The target is a host attachment protein from unclassified Flavobacteriales, possibly a single domain of it.

Target sequence: MNQTGIWIDSKKAVIITFKNKESNTKIIYSGVEGKNRVDGEGKEFGRFGDQFSTLEKKLEKKYQLEIIEYLKEVIKELESTDDLVLFGPAQVKIELKKLIEKDNKLLKKLLDVVDADSMTDNQLVAWVKKYYSI

Starting minibinder sequence: SLERLRRRVERLKREEAEAYAAAEADKAAGREDEEARARTDRYIELRGAHHREQRRYEREIEEALQ

Predicted structure:
């Protein structure tokens, strides 16, 4: 029986699975820079109004597509678990929850969605262990 | 106390099944408004509660059999 807790934000997903009281940790990095960061263009806005508005929309769309691809990769890692709890800061966790809700096989595994700030790797493992009473 | 816990688990199981059916009806109708999201959240809450109390019940049975 695989019992999984996932801490997730826009930079990484830390997937902690317990099987037979042994933990396994996998980290998926999004590779996505912050929502307000782009390749060398963050301080050049404002010179050409409608052109910068179009560029701003293009960069936002690129960011959203990259986040979606990251979340799809995370979901693939969750398909083998029996039980699942999501924890982490609100934004990306809620987007992952929305994707899970659309897949009944995953939705039936989801036990809780809990707000949590950043933690050390040891604290994350301890959090999941405590959640499942292992 | 085991009988009270068993009754709680059975109640949560029934409530979870009802909440699941409501959330599935939303999906079938294409509803994604705030009320549909709340029904899905209710299902998740009951799934978690039922799972937690079922594990507690199983643990207490195992301890009683020692």
């Amino acid at each position: 029986m695989n019992q999984t807790g996932i801490w997730i934000d826009s930079k990484k997903a830390v997937i902690i699975t317990f099987k037979n009281k042994e933990s396994n940790t996998k980290i998926i990095y999004s590779g996505v820079e912050g929502k307000n960061r782009v390749d060398g263009e963050g301080k050049e806005f404002g010179r050409f109004g409608d052109q910068f508005s179009t560029l701003e929309k293009k960069l936002e769309k690129k960011y959203q597509l990259e986040i979606i691809e990251y979340l799809k990769e995370v979901i693939k890692e969750l398909e083998s678990t029996d039980d699942l709890v999501l924890f982490g800061p609100a934004q990306v966790k809620i987007e992952l929850k929305k994707l899970i809700e659309k897949d009944n096989k995953l939705l039936k595994k989801l036990l809780d969605v809990v707000d949590a700030d950043s933690m050390t790797d040891n604290q994350l493992v301890a959090w999941v262990k405590k959640y499942y009473s292992i | 106390s085991l009988e009270r816990l068993r009754r709680r688990v059975e109640r949560l199981k029934r409530e979870e099944a009802e909440a699941y059916a409501a959330a599935e009806a939303d999906k079938a109708a294409g509803r994604e408004d705030e009320e549909a999201r709340a029904r899905t959240d209710r299902y998740i809450e009951l799934r978690g509660a039922h799972h937690r109390e079922q594990r507690r019940y199983e643990r207490e049975i195992e301890e009683a059999l020692q």

None of these binders has been made or tested, so every structure and binding effect described here is a prediction.

## Mutant 1

What happens when the starting binder receives I44V and H51F, both in its second helix?

Prediction: Binding is much weaker, and the starting sequence remains the working design. The binder's Ile44 rests against the target's Leu107 and Leu110, while His51 hydrogen-bonds to Asp83 and lies against Leu111. Valine has less reach, and phenylalanine cannot form that hydrogen bond. Either could matter, but the mutant has no reliable modelled pose, and this pair does not separate their effects.

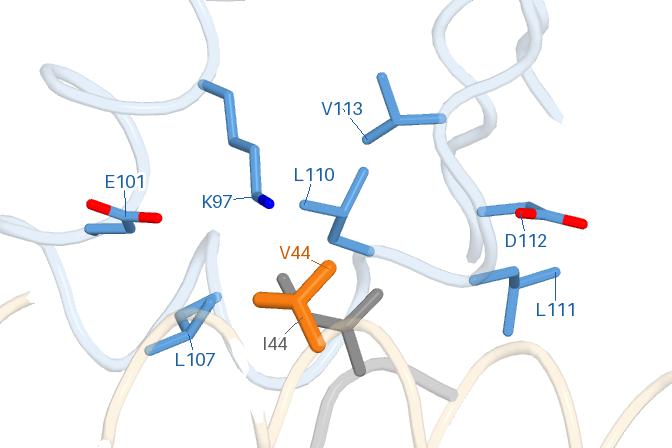
I44V near the target's Leu107 and Leu110, with the old side chain gray, the new one orange and target residues blue. In every panel, a dashed line is a polar contact in that particular model; only those that persist from model to model count as bonds in the text.

## Mutant 2

How does Y43R, in the second helix, affect binding?

Prediction: The mutant is predicted to bind more weakly and is set aside. Both tyrosine and arginine touch the target's Leu107. A flat aromatic ring probably covers this hydrophobic side chain better than a flexible, charged one does.

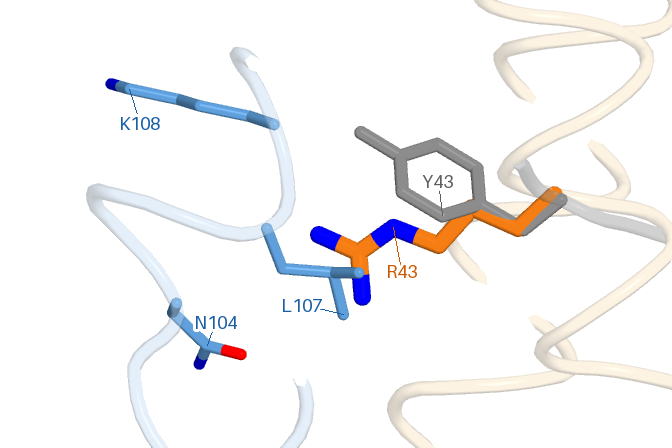
Y43R with the target's Asn104, Leu107 and Lys108.

## Mutant 3

What does R55Y do, farther along the same helix?

Prediction: It is strongly disfavored by the calculation, so Arg55 stays. The binder's arginine donates a hydrogen bond to the backbone of the target's Tyr132. A stiff, bulky ring may fit poorly here, although the mutant's placement is too uncertain to show a clash.

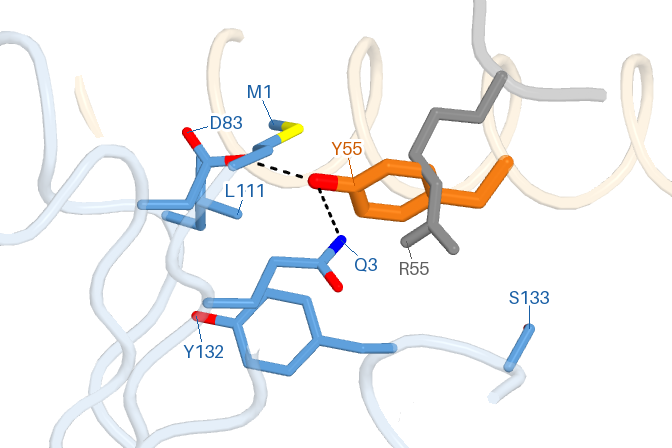
R55Y with the target's Met1, Gln3, Asp83 and Tyr132.

## Mutant 4

What follows from pairing T40H and R59H in the second helix?

Prediction: The pair is predicted to weaken binding greatly and is not kept. The binder's Thr40 sits against the target's Glu101, whereas Arg59 only grazes Ser133. A histidine ring could crowd the space that threonine fills, but with no dependable pose, neither substitution can be singled out.

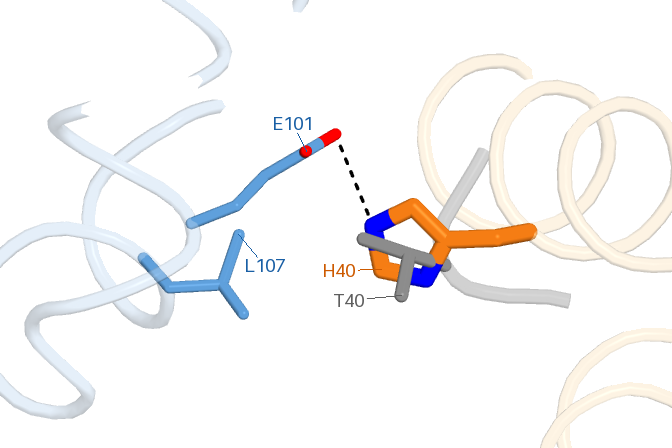
T40H with the target's Glu101 and Leu107.

## Mutant 5

How does the binder respond to R37Q, early in the second helix?

Prediction: It is predicted to bind more tightly, and this mutant becomes the working design. Arg37 has no lasting contact with the target, but Gln37 hydrogen-bonds to the target's Glu101. The neutral amide may reach that carboxylate while avoiding repulsion from the target's nearby Lys97. Elsewhere, the binder's His51 trades its packing against Asp83 for packing against Tyr132, keeping its hydrogen bond to Asp83.

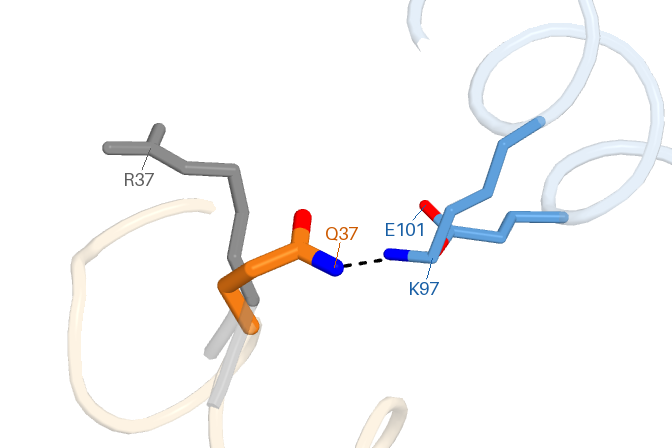
R37Q with the target's Lys97 and Glu101.

## Mutant 6

What is the effect of H51Q in the second helix?

Prediction: Predicted binding is far weaker, and the working design is unchanged. The binder's His51 hydrogen-bonds to the target's Asp83 and nestles against Leu111 and Tyr132. Glutamine can also donate hydrogen bonds, yet the mutant finds no convincing pose. The site may call for a flat group able to carry positive charge.

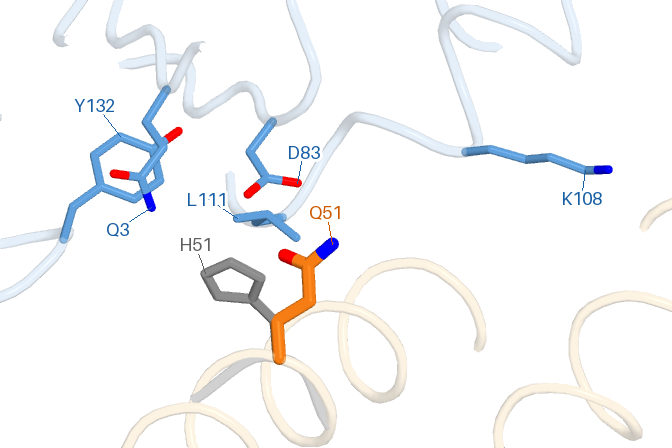
H51Q overlaid on the working design's pose, with the target's Asp83, Leu111 and Tyr132.

## Mutant 7

How do R52L and R59K, late in the second helix, fare together?

Prediction: They are heavily disfavored by the calculation, and both are dropped. The binder's Arg52 only brushes the target's Asp112 and Tyr131, and Arg59 scarcely reaches Ser133. Leucine removes a charge near an acidic residue, while lysine preserves the charge at its position. Such faint contacts do not explain why the mutant cannot be placed reliably.

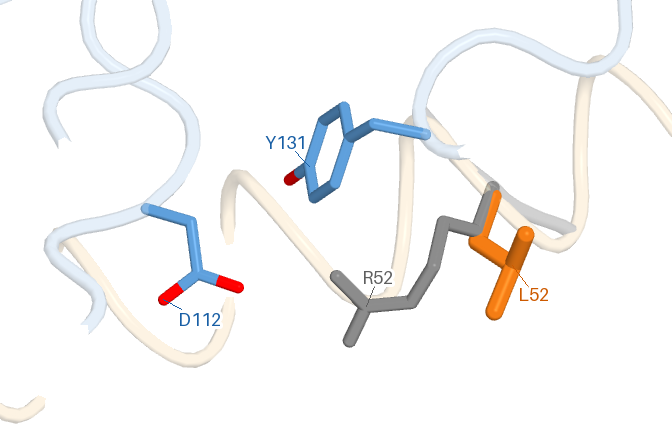
R52L overlaid on the working design's pose, with the target's Asp112 and Tyr131.

## Mutant 8

What happens with H51R?

Prediction: This substitution is predicted to strengthen binding and joins Gln37 in the working design. The binder's Arg51 forms a salt bridge with the target's Asp83, where histidine made a hydrogen bond. It still lies against Leu111, though no longer against Tyr132, and the binder's Arg47 gives up its own salt bridge to Asp83. Arginine probably suits this spot because its charged tip meets the acid while its hydrocarbon stem covers the leucine.

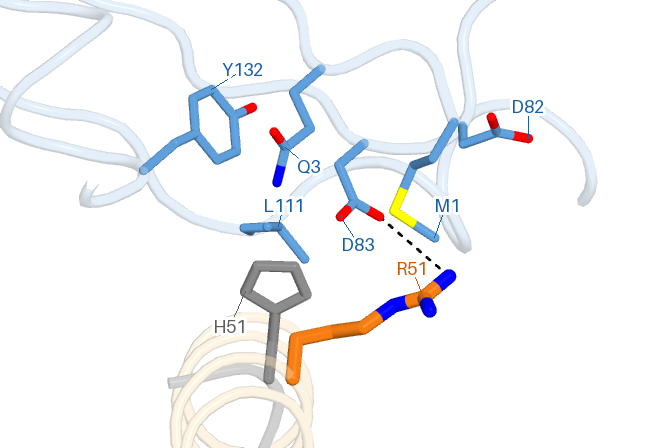
H51R with the target's Asp83, Leu111 and Tyr132.

## Mutant 9

What does Q37K do to the working design?

Prediction: Predicted binding is weaker, so Gln37 is retained. Its hydrogen bond to the target's Glu101 disappears, and lysine makes no persistent contact in return. Neither lysine nor the original arginine settles onto that glutamate, perhaps because the target's Lys97 repels them. An acidic residue nearby does not guarantee a salt bridge.

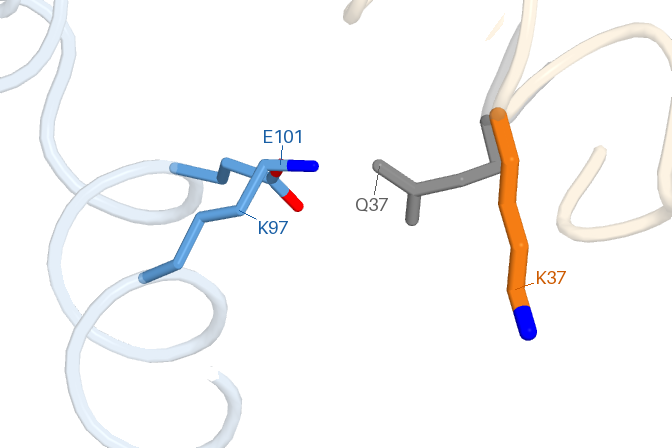
Q37K with the target's Lys97 and Glu101.

## Mutant 10

How does I44V behave on its own?

Prediction: The mutant is predicted to bind much more weakly, and Ile44 stays. Valine is only a methylene group smaller, yet no trustworthy pose emerges. The binder's isoleucine probably needs its full length to pack against the target's Leu107 and Leu110. This loss could account for the first mutant's result, leaving the effect of H51F unknown.

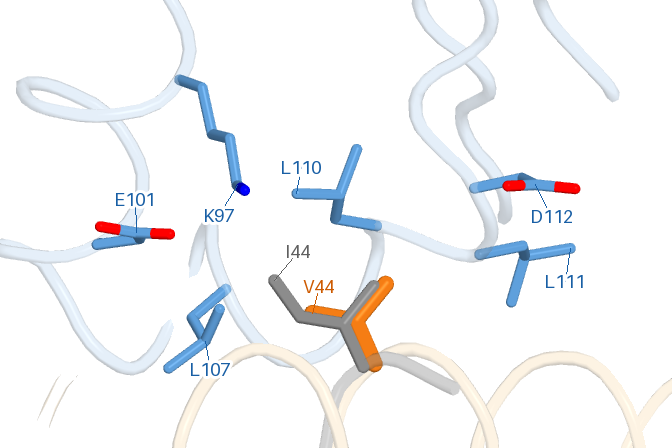
I44V with the target's Leu107, Leu110 and Leu111.

## Mutant 11

What comes of R47W, in the middle of the second helix?

Prediction: It is predicted to weaken binding sharply and is discarded. The binder's Arg47 lies along the target's Lys108 and hydrogen-bonds to its backbone. Tryptophan's rigid rings probably cannot present a donor in the same place, though the modelled complex is too uncertain to confirm this.

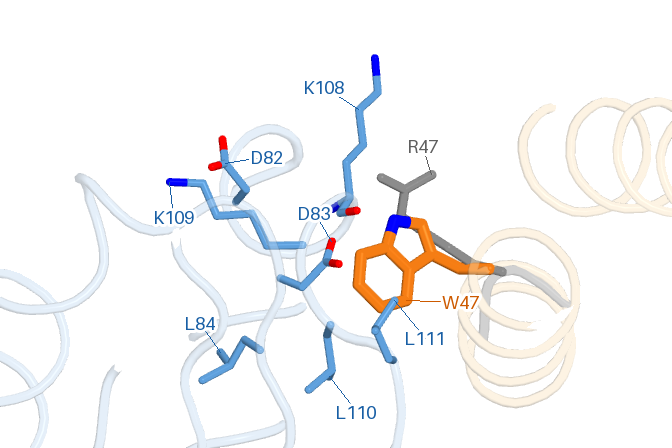
R47W overlaid on the working design's pose, with the target's Lys108, Leu110 and Leu111.

## Mutant 12

What about G48I, at the next position in the helix?

Prediction: The calculation strongly disfavors it, so glycine remains. The binder's Gly48 makes only glancing contact with the target's Leu111. Isoleucine might seem a natural partner for leucine, but the mutant has no well-defined pose. Having no side chain may be what lets the helix lie close to the target here.

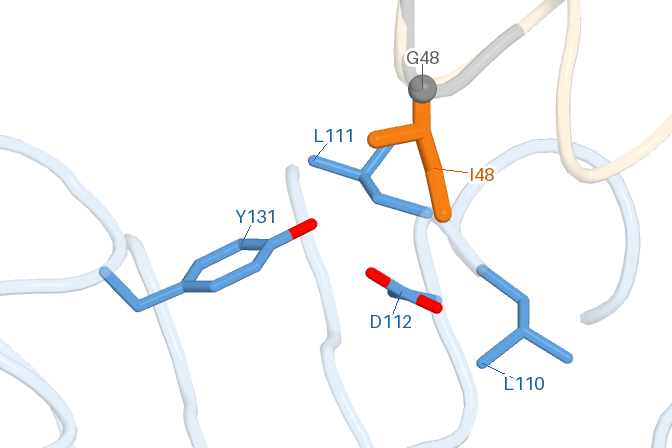
G48I overlaid on the working design's pose, with the target's Leu110, Leu111 and Asp112.

## Mutant 13

How does the combination of Y43F and R55I, both in the second helix, compare?

Prediction: Predicted binding is about the same, and the working design stands. Like tyrosine, the binder's Phe43 rests on the target's Leu107, suggesting that the ring matters more than the hydroxyl. Arg55, which by now touches the target's Met1 and Gln3 and forms a salt bridge with Asp83, gives way to an isoleucine that just skims Gln3. The binder's Arg52 gains a hydrogen bond to Tyr131, while Arg47 loses its packing against Lys108. Gains and losses may offset each other.

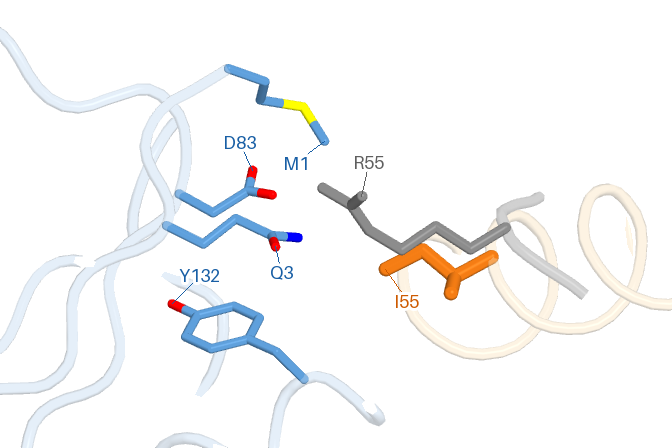
R55I with the target's Met1, Gln3 and Asp83.

## Mutant 14

What results from E32D, in the loop between the binder's helices, together with R55L?

Prediction: The pair is favored by the calculation, and both substitutions enter the working design. Neither glutamate nor aspartate at position 32 engages the target consistently. Leu55 keeps the contact with the target's Met1 but gives up Gln3 and the salt bridge to Asp83. Meanwhile, the binder's Arg51 gains packing against Asp83, and Arg47 loses packing against Lys108.

Leucine suits a helix and a methionine neighbor, and may fit better than bulky tyrosine or beta-branched isoleucine. Still, an effect of the loop substitution cannot be excluded, so the gain belongs to the pair.

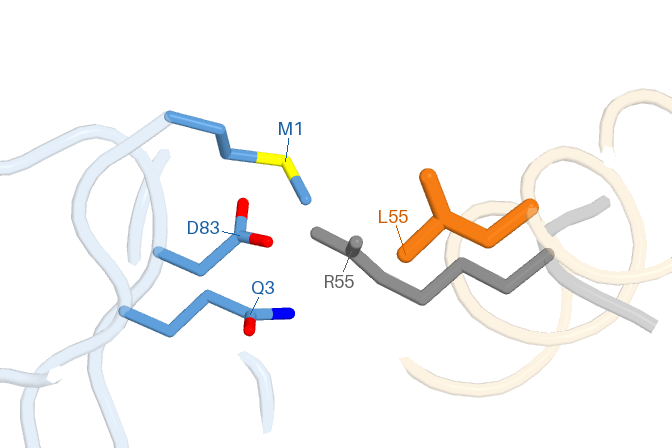
R55L with the target's Met1, Gln3 and Asp83.

## Mutant 15

What does reversing a charge with R47E do?

Prediction: Predicted binding is much weaker, and Arg47 is kept. The binder's arginine donates a hydrogen bond to the backbone of the target's Lys108, which glutamate cannot do. Despite the lysines nearby, the mutant yields no credible pose. Together with the tryptophan result, this suggests that the position needs a long, flexible donor.

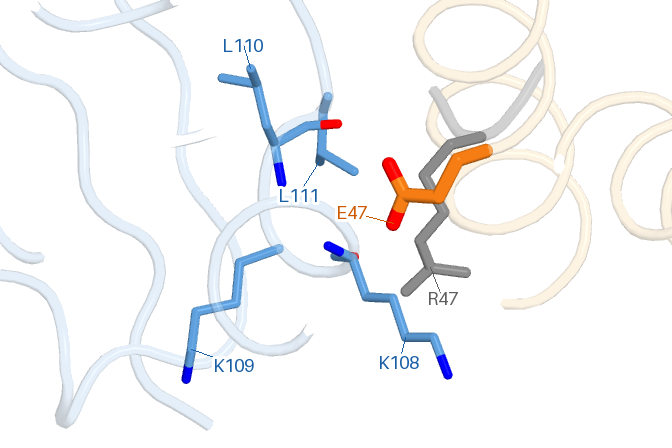
R47E overlaid on the working design's pose, with the target's Lys108 and Lys109.

## Mutant 16

How does R52F affect the complex?

Prediction: The mutant is predicted to bind far more weakly and is not carried forward. The binder's Arg52 makes only slight contact with the target's Tyr131, which does not explain the loss of a reliable pose. Both mutants with a hydrophobic residue here fare poorly, hinting that charge or polarity matters, although the leucine came with another substitution.

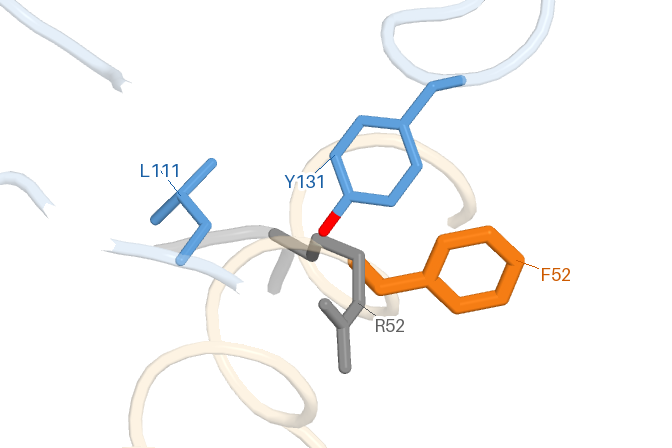
R52F with the target's Leu111 and Tyr131.

## Mutant 17

What is the effect of E24A, in the binder's first helix?

Prediction: It is predicted to weaken binding, so Glu24 stays. The glutamate accepts a hydrogen bond from the target's Asn104, whereas alanine is short, nonpolar and makes no stable contact. Losing that bond is the likely cost.

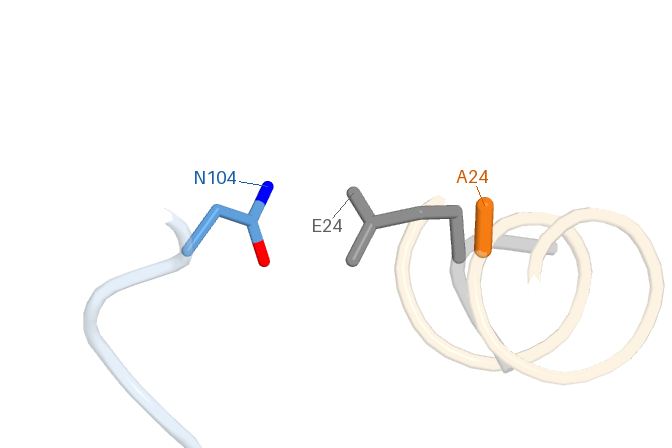
E24A with the target's Asn104.

## The final design

Mutant 14 is the best overall, carrying E32D, R37Q, H51R and R55L. It is predicted to bind much more tightly than the starting design, with a confidently modelled interface.

Final sequence: SLERLRRRVERLKREEAEAYAAAEADKAAGRDDEEAQARTDRYIELRGAHRREQLRYEREIEEALQ

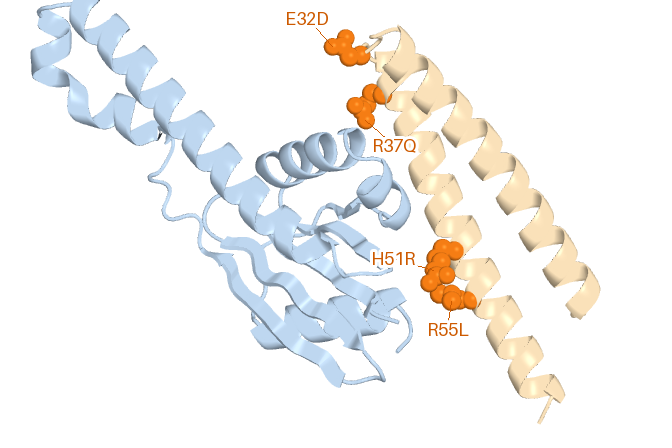
The final complex, with the target pale blue, the binder pale orange and side chains that differ from the start as orange spheres.

## What the predictions favor

The predictions favor a hydrophobic center on the binder's second helix, with Ile44 against the target's Leu107 and Leu110 and an aromatic ring at position 43 over Leu107. Beside it, they favor Arg47 reaching the backbone of the target's Lys108, and Arg51 pairing with Asp83 while covering Leu111. Leu55 against the target's Met1 is favored in combination with the binder's Asp32.

Around the target's Glu101, the calculation prefers neutral Gln37 to a positive side chain. The binder's Thr40 also touches Glu101, and Asp41 pairs with Lys97 despite lying near that glutamate. From the first helix, Tyr20, Glu24 and Lys27 hydrogen-bond to the target's Asn104, although only Glu24 is probed by substitution.

On the binder, the predictions argue against shortening Ile44 or Glu24, adding bulk at Gly48, and placing arginine at 43, tryptophan or glutamate at 47, glutamine at 51, phenylalanine at 52 or tyrosine at 55. Even a residue with little visible contact, such as Gly48 or Arg52, can matter greatly to predicted binding.